# Mutations at a nanobody interface with a DUF3343 protein

An arginine on a β-strand marked the binding site on the target, a DUF3343 domain-containing protein from a Clostridiales bacterium. Beside it ran a short hydrophobic stretch, and a nearby helix presented two glutamates. All structures and outcomes here were computed, so the effects on binding, however reasonable, remain unmeasured predictions.

Target sequence: MSQVLYTFSSSHTAMEAELLCEEMGHPCRLIPLPSMISAGCGLALLCPAASRGAVAGLLRQHQLETEGLYAGAGKVWEEMRDDLP

Starting nanobody: QVQLVESGGGSVQAGGSLRLSCAASGQTFSNYDWGWFRQAPGKEREGVAALFTDDDLAYYADSVKGRFTVSLDNAKNTVYLQMNSLKPEDTALYYCAAARRPLSVTKLESGMDYWGQGTQVTVSA

Predicted complex (target, then binder):
């Protein structure tokens, strides 16, 4: 099953996003930011691809800004276009 | 019944290296995430490293980044912690732990289902 990865400008925002997703019943979790995406430290929110639209809407509704959105299979991540359903 | 047994602890002078092993038995561990934790005297137990197995990603506490490396040998059901450039501040009882998935970085310790008994690491100045 493919997954999507949201990145954030701060760890605080990433943790807020995880908490919100948990409260709303979405199976998202925080993982270390893959080095392929950024050489720095950080956290990213990993979500099932099927949850992408609901999670994106939830984050926008609660004003939790993301820096990026990536689609992945295994260890390969590609930045997604902003034409979400 | 899962059992975790740590080994490889001991005494070493500052700047030295140690490799901890955590042998797991009782079932196949192909879907488990792993962690190493430590507790120094008078301190709370803290997460040192974690392996997010499906993602092939590792987490490290800031105090050990660049010095410690966590790895997994699935064929041997063994998790390792390679500790280089050891400092007196690394002196602690080190625990291995395993989690039924999924782990989140914010819930490393609370997410662990199985714990080892610990192995002592002592680093002399």
């Amino acid at each position: 099953m493919s997954q999507v990865l949201y990145t954030f400008s701060s760890s605080h925002t990433a943790m807020e996003a995880e908490l919100l997703c948990e409260e709303m019943g979405h199976p998202c979790r925080l993982i270390p930011l893959p080095s392929m995406i950024s050489a720095g430290c950080g956290l990213a929110l990993l979500c099932p691809a099927a949850s992408r639209g609901a999670v994106a809407g939830l984050l926008r509704q609660h004003q939790l800004e993301t820096e990026g959105l990536y689609a992945g299979a295994g260890k390969v991540w590609e930045e997604m276009r902003d034409d979400l359903p | 019944q899962v059992q975790l047994v740590e080994s490889g602890g001991g005494s070493v002078q500052a700047g030295g290296s140690l490799r901890l092993s955590c042998a797991a038995s009782g079932q196949t561990f192909s879907n488990y995430d792993w962690g190493w934790f430590r507790q120094a005297p008078g301190k709370e137990r803290e997460g040192v490293a974690a392996l997010f197995t499906d993602d092939d990603l590792a987490y490290y506490a800031d105090s050990v980044k660049g010095r410690f490396t966590v790895s997994l040998d699935n064929a041997k059901n063994t998790v390792y912690l390679q500790m280089n450039s050891l400092k007196p501040e690394d002196t602690a009882l080190y625990y291995c732990a395993a989690a039924r998935r999924p782990l989140s970085v914010t819930k490393l310790e609370s997410g662990m289902d199985y714990w080892g008994q610990g192995t002592q690491v002592t680093v002399s100045a």

Residues were numbered sequentially along each chain, without an antibody numbering scheme. The nanobody's CDR3 lay along the target strand at Arg29 and Leu30 and reached Glu18 and Glu22 on the helix. Its CDR2 covered target Ile31, Pro32 and Pro34 and formed salt bridges with Arg29 and Lys75. Each design was compared with the parent sequence, meaning the best one up to that point.

## 1. Positions 56 and 57

The CDR2 pair p.Asp56Glu and p.Leu57Ser scored far below the parent sequence. Binder Asp56 had formed a salt bridge with target Lys75, while Leu57 had rested against target Ile31, Pro32 and Pro34. The mutations lengthened the acid and removed a hydrophobic side chain, but no reliable binding mode emerged and their effects could not be separated.

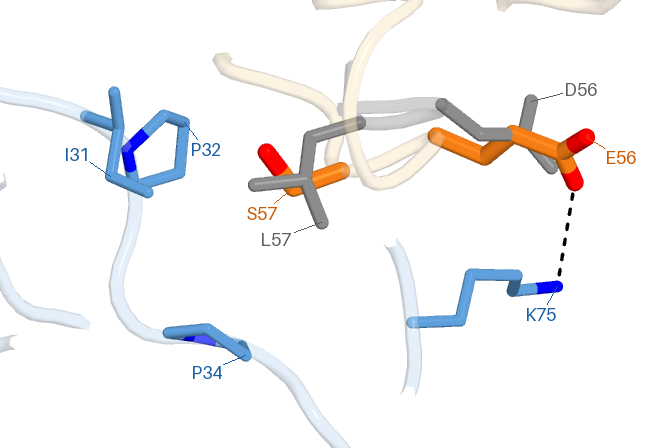
Mutations p.Asp56Glu and p.Leu57Ser near target Ile31, Pro32, Pro34 and Lys75, with old side chains in gray, new ones in orange and target residues in blue. Throughout, dashed lines are the polar contacts of just the one model drawn; only those that persist from model to model count as bonds in the text.

## 2. Position 59

With p.Tyr59Phe in CDR2, the design scored below the parent sequence. Both rings only grazed target Pro32, so the contacts did not explain the cost of removing the hydroxyl.

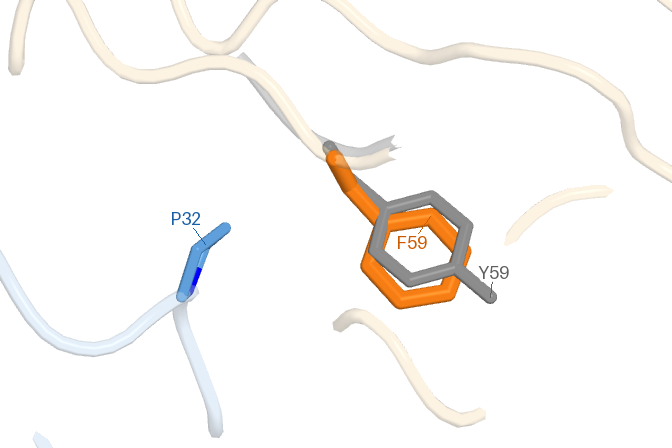
Mutation p.Tyr59Phe beside target Pro32.

## 3. Position 52

The CDR2 mutation p.Phe52Leu scored below the parent sequence. Phenylalanine had lain against target Pro32, whereas the leucine design could not be placed with confidence. Aromatic faces stack well on proline rings, an interaction that branched leucine may have failed to replace.

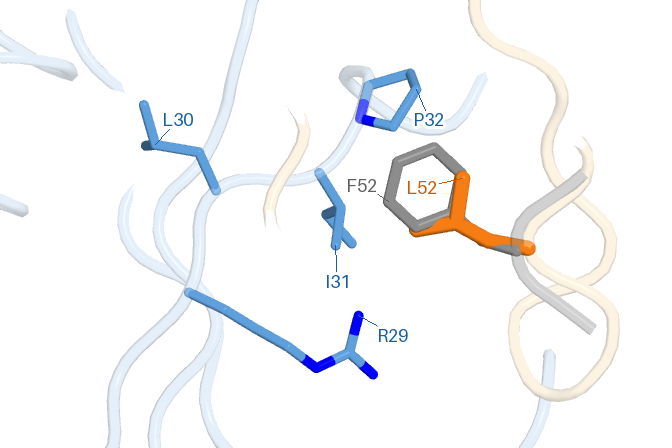
Mutation p.Phe52Leu beside target Arg29 to Pro32.

## 4. Positions 32 and 53

Together, p.Tyr32Leu in CDR1 and p.Thr53Val in CDR2 scored above the parent sequence, and both were kept. Neither position touched the target consistently, before or after. An effect on loop shape or internal packing was possible, but neither mutation could be credited alone.

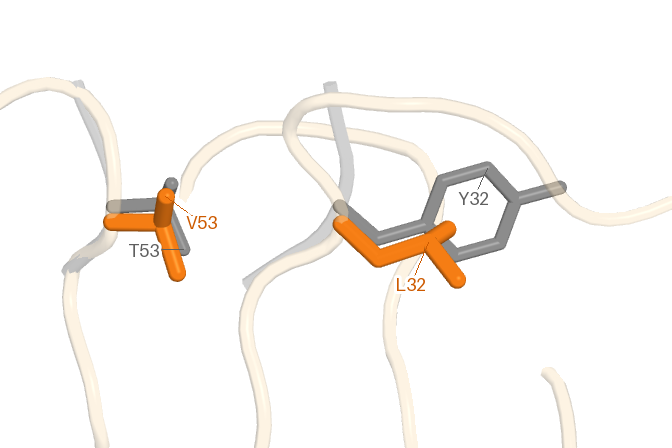
Mutations p.Tyr32Leu and p.Thr53Val, with no target residue close enough to draw.

## 5. Position 57

The design carrying p.Leu57Tyr scored far below the parent sequence. Leucine had fitted against target Ile31, Pro32 and Pro34, but tyrosine left the binding mode uncertain. Its larger, rigid ring may have crowded this stretch.

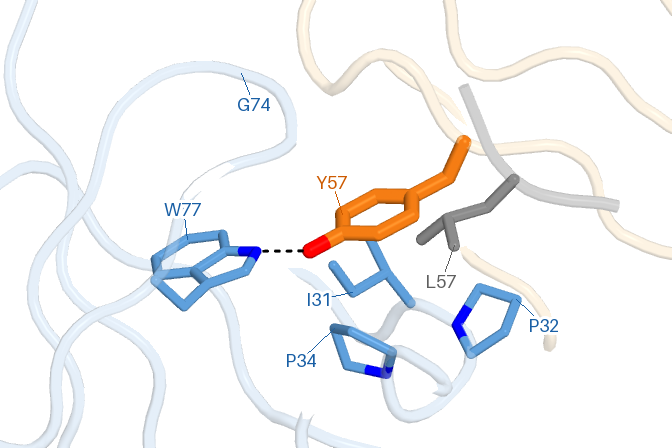
Mutation p.Leu57Tyr near target Ile31, Pro32, Pro34, Gly74 and Trp77.

## 6. Positions 103 and 107

Combining p.Leu103Val and p.Lys107Leu in CDR3 gave a design that scored far below the parent sequence. The backbone of binder Leu103 had hydrogen-bonded to target Arg29, and Lys107 had paired with target Glu22. No dependable complex was predicted afterward. Leucine could not supply that salt bridge, although the β-branched valine might also have disturbed the loop.

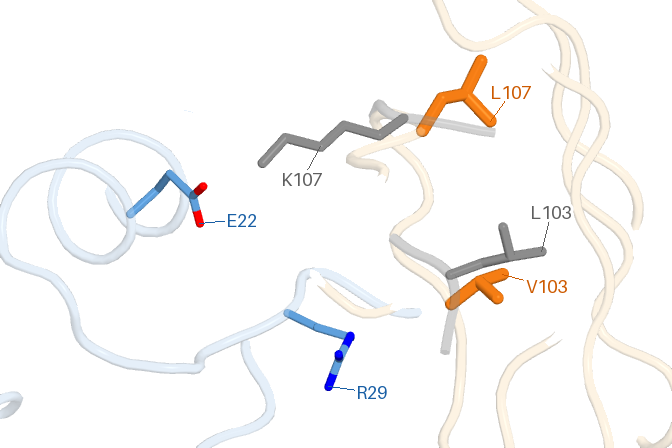
Mutations p.Leu103Val and p.Lys107Leu near target Glu22 and Arg29.

## 7. Position 55

The CDR2 mutation p.Asp55Tyr scored above the parent sequence and was carried forward. Aspartate had formed a salt bridge with target Arg29. Tyrosine instead hydrogen-bonded to target Gln3 and Arg29 and lay against Ile31, Leu46, Gly74 and Trp77. Its longer reach into this partly polar, partly hydrophobic patch apparently outweighed losing both that salt bridge and the one between binder Asp56 and target Lys75.

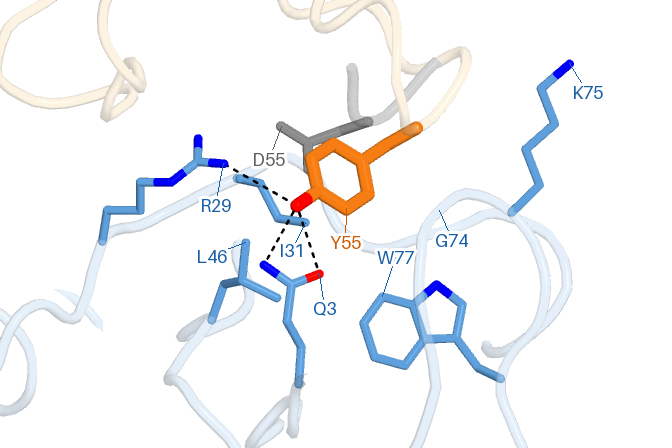
Mutation p.Asp55Tyr among target Gln3, Arg29, Ile31, Leu46, Gly74, Lys75 and Trp77.

## 8. Position 105

In CDR3, p.Val105Leu scored below the parent sequence. Leucine kept valine's backbone hydrogen bond with target Leu30 and its packing against Leu30, Ile31, Pro32 and Leu43. However, binder Tyr55 lost its hydrogen bond to target Arg29 and its contact with Ile31, suggesting that the extra bulk had shifted the fit.

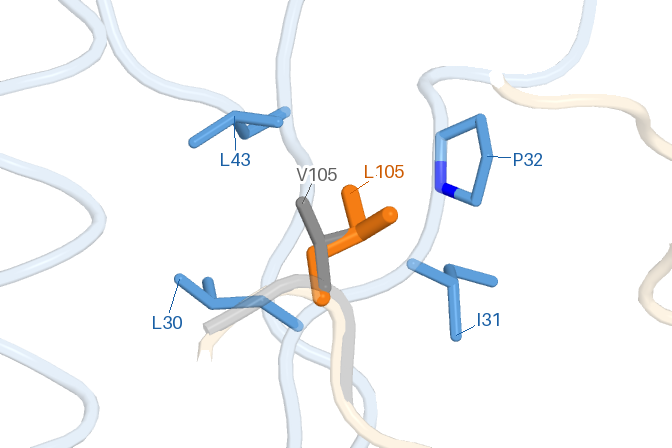
Mutation p.Val105Leu against target Leu30, Ile31, Pro32 and Leu43.

## 9. Position 55

The p.Tyr55Glu design scored about level with the parent sequence, and tyrosine stayed. Glutamate gave up most of the ring's contacts but formed a salt bridge with target Arg29 and still packed against Leu46. With more reach than the original aspartate, it seemed to offer another way to engage this patch.

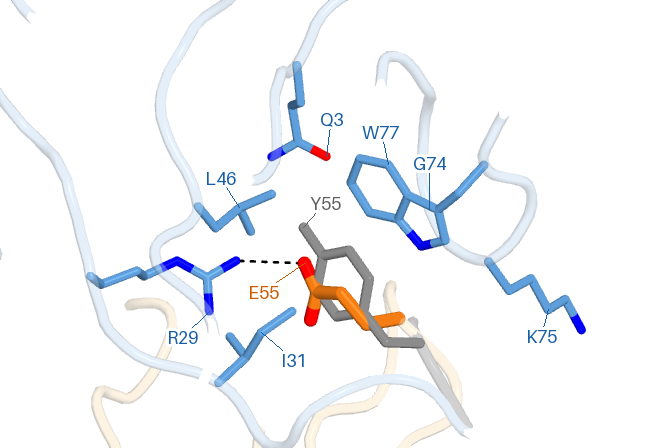
Mutation p.Tyr55Glu near target Gln3, Arg29, Ile31, Leu46 and Trp77.

## 10. Position 105

Introducing p.Val105Ala produced a design that scored far below the parent sequence. Alanine retained the backbone bond and packing with target Leu30 but no longer reached Ile31, Pro32 or Leu43. Binder Ser104 also lost its hydrogen bond to the Leu30 backbone. Alanine thus seemed too small for a space in which leucine had seemed too large.

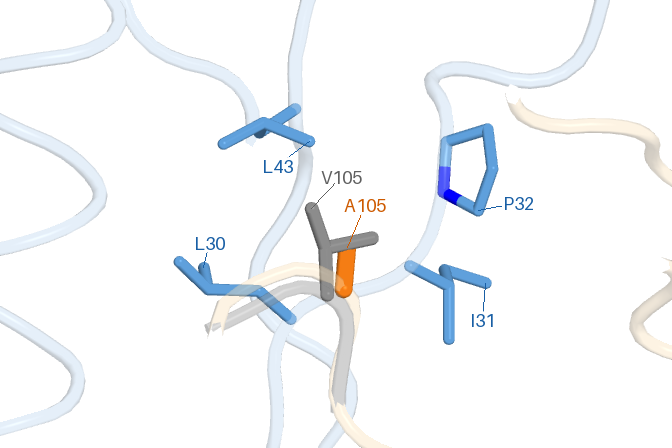
Mutation p.Val105Ala near target Leu30, Ile31, Pro32 and Leu43.

## 11. Position 52

The mutation p.Phe52Met scored far below the parent sequence. Methionine touched target Ile31 and Pro32, as phenylalanine did in this background, but binder Tyr55 lost both hydrogen bonds and its contact with Ile31. The rigid ring may have supported CDR2 in a way that a flexible chain could not.

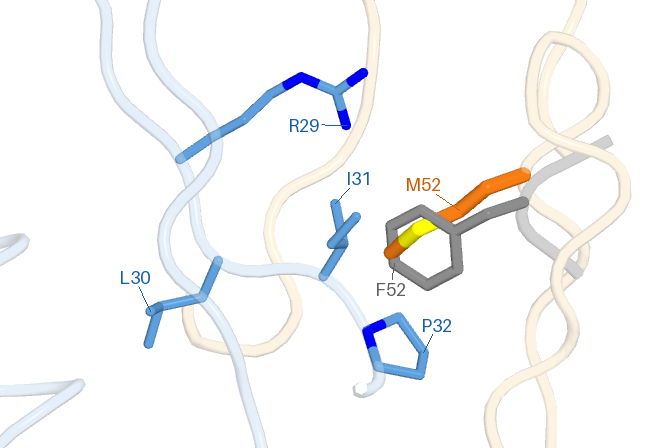
Mutation p.Phe52Met beside target Arg29 to Pro32.

## 12. Position 104

With p.Ser104Val, the design scored far below the parent sequence. This CDR3 serine had hydrogen-bonded to target Glu18 and the Leu30 backbone while nestling against Arg29. Valine yielded no trustworthy arrangement, plausibly because it added bulk and removed a hydroxyl in a tight polar spot.

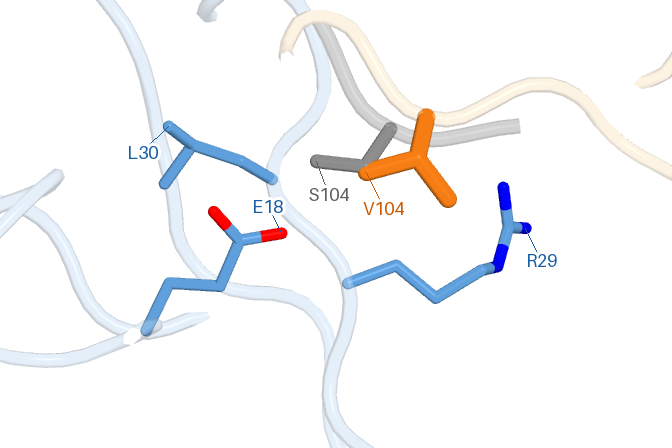
Mutation p.Ser104Val near target Glu18, Arg29 and Leu30.

## 13. Position 57

The p.Leu57Gly design scored above the parent sequence and replaced it. Glycine surrendered leucine's packing on target Ile31, Pro32 and Pro34, only brushing Pro32 and Leu33, and binder Val105 lost contact with Pro32. In exchange, binder Asp56 gained hydrogen bonds to target Ser35, including one between backbones. Glycine's flexibility and lack of a side chain may have let CDR2 settle against this target loop.

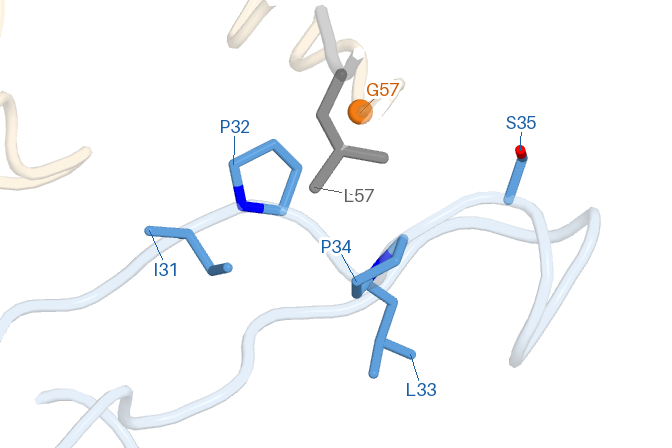
Mutation p.Leu57Gly along target Ile31 to Ser35.

## 14. Positions 56 and 57

The pair p.Asp56Lys and p.Gly57Trp scored far below the parent sequence. Binder Asp56 had bonded to target Ser35 and rested on Lys75, with Gly57 skimming Pro32 and Leu33. The new design had no convincing binding mode. Charge repulsion from target Lys75 and crowding by tryptophan were both plausible, but neither was isolated.

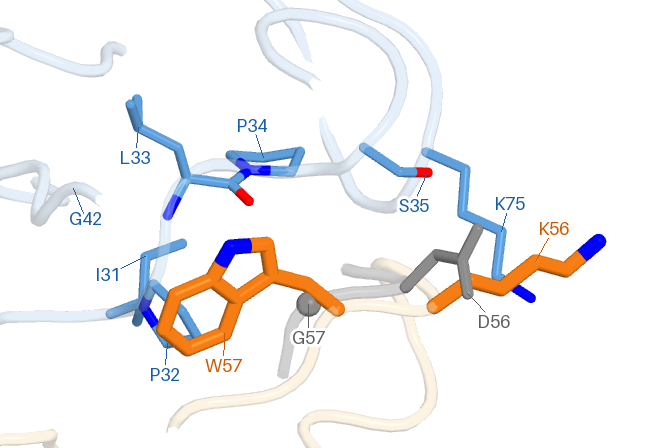
Mutations p.Asp56Lys and p.Gly57Trp laid onto the earlier design's pose, near target Ile31 to Ser35, Gly42 and Lys75.

## 15. Position 52

In the Gly57 background, p.Phe52Leu scored far below the parent sequence. Leucine kept the contacts with target Ile31 and Pro32, and binder Val105 even regained Pro32. These contacts did not explain the drop, although all the replacements at position 52 pointed to a preference for the aromatic ring.

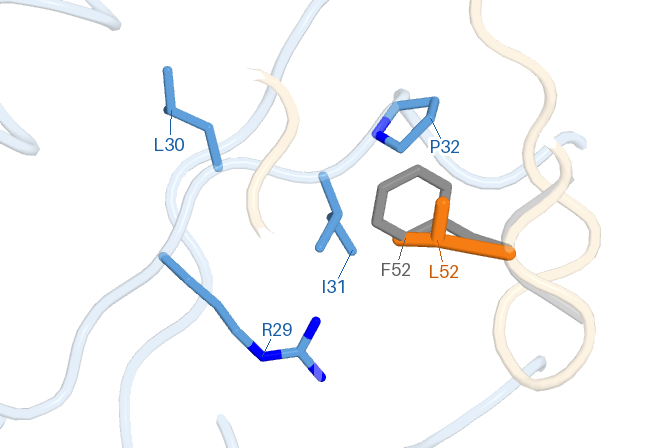
Mutation p.Phe52Leu in the Gly57 background, beside target Arg29 to Pro32.

## 16. Position 54

The CDR2 mutation p.Asp54Lys scored roughly the same as the parent sequence and was not kept. Aspartate had made only glancing contact with target Gly74 and Lys75, whereas lysine leaned on Gly74. Tolerance of the charge reversal suggested a peripheral position.

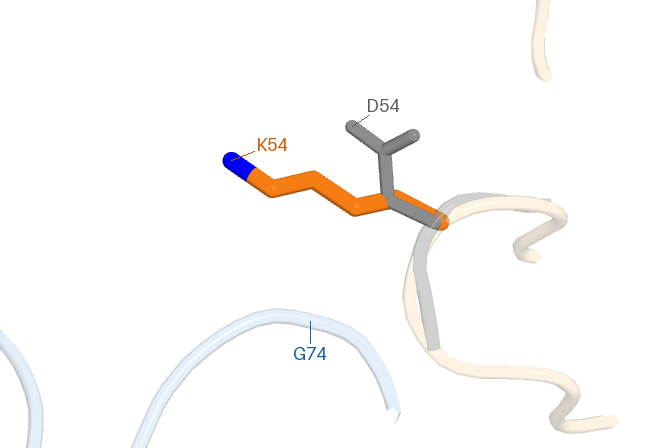
Mutation p.Asp54Lys beside target Gly74.

## 17. Position 59

In this background, p.Tyr59Phe scored on a par with the parent sequence, which was retained. Tyrosine had packed against target Pro32, while phenylalanine only grazed Pro32 and Leu43. The contacts did not reveal why a mutation that was costly in design 2 was neutral here.

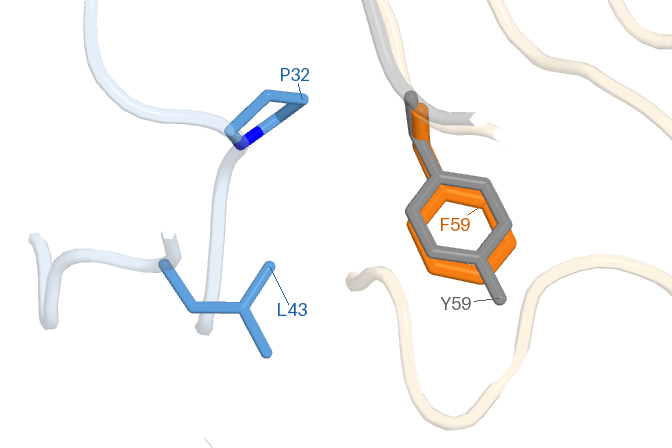
Mutation p.Tyr59Phe near target Pro32 and Leu43.

## The resulting nanobody

Design 13 was the best overall, carrying p.Tyr32Leu, p.Thr53Val, p.Asp55Tyr and p.Leu57Gly. It scored far above the starting nanobody, and its interface was predicted with confidence.

Final sequence: QVQLVESGGGSVQAGGSLRLSCAASGQTFSNLDWGWFRQAPGKEREGVAALFVDYDGAYYADSVKGRFTVSLDNAKNTVYLQMNSLKPEDTALYYCAAARRPLSVTKLESGMDYWGQGTQVTVSA

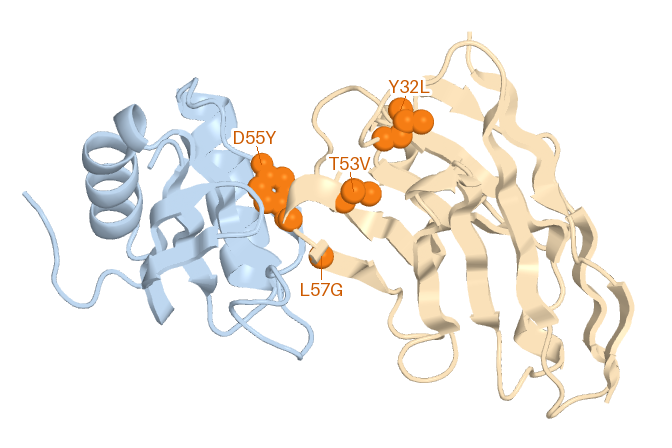
The final complex, with the target in pale blue, the binder in pale orange and side chains that differ from the start as orange spheres.

## What the predictions favored

In CDR3, the predictions favored a close fit to the target strand. Valine at binder position 105 suited the hydrophobic patch around target Leu30, Ile31 and Leu43, and small, polar Ser104 linked target Glu18 to the Leu30 backbone. Binder Thr106 and Lys107 met target Glu18 and Glu22, although neither was tested alone.

In CDR2, they favored phenylalanine at 52 against target Ile31 and Pro32, and tyrosine or glutamate at 55 to reach Arg29 and Leu46. Glycine was preferred at 57, with neighboring Asp56 bonding to target Ser35. Binder position 54 tolerated either charge, while tyrosine remained the safer choice at 59.

The predictions argued against non-aromatic replacements at binder position 52, bulky rings at 57, a hydrophobic substitute at 104, and either shrinking or enlarging the valine at 105.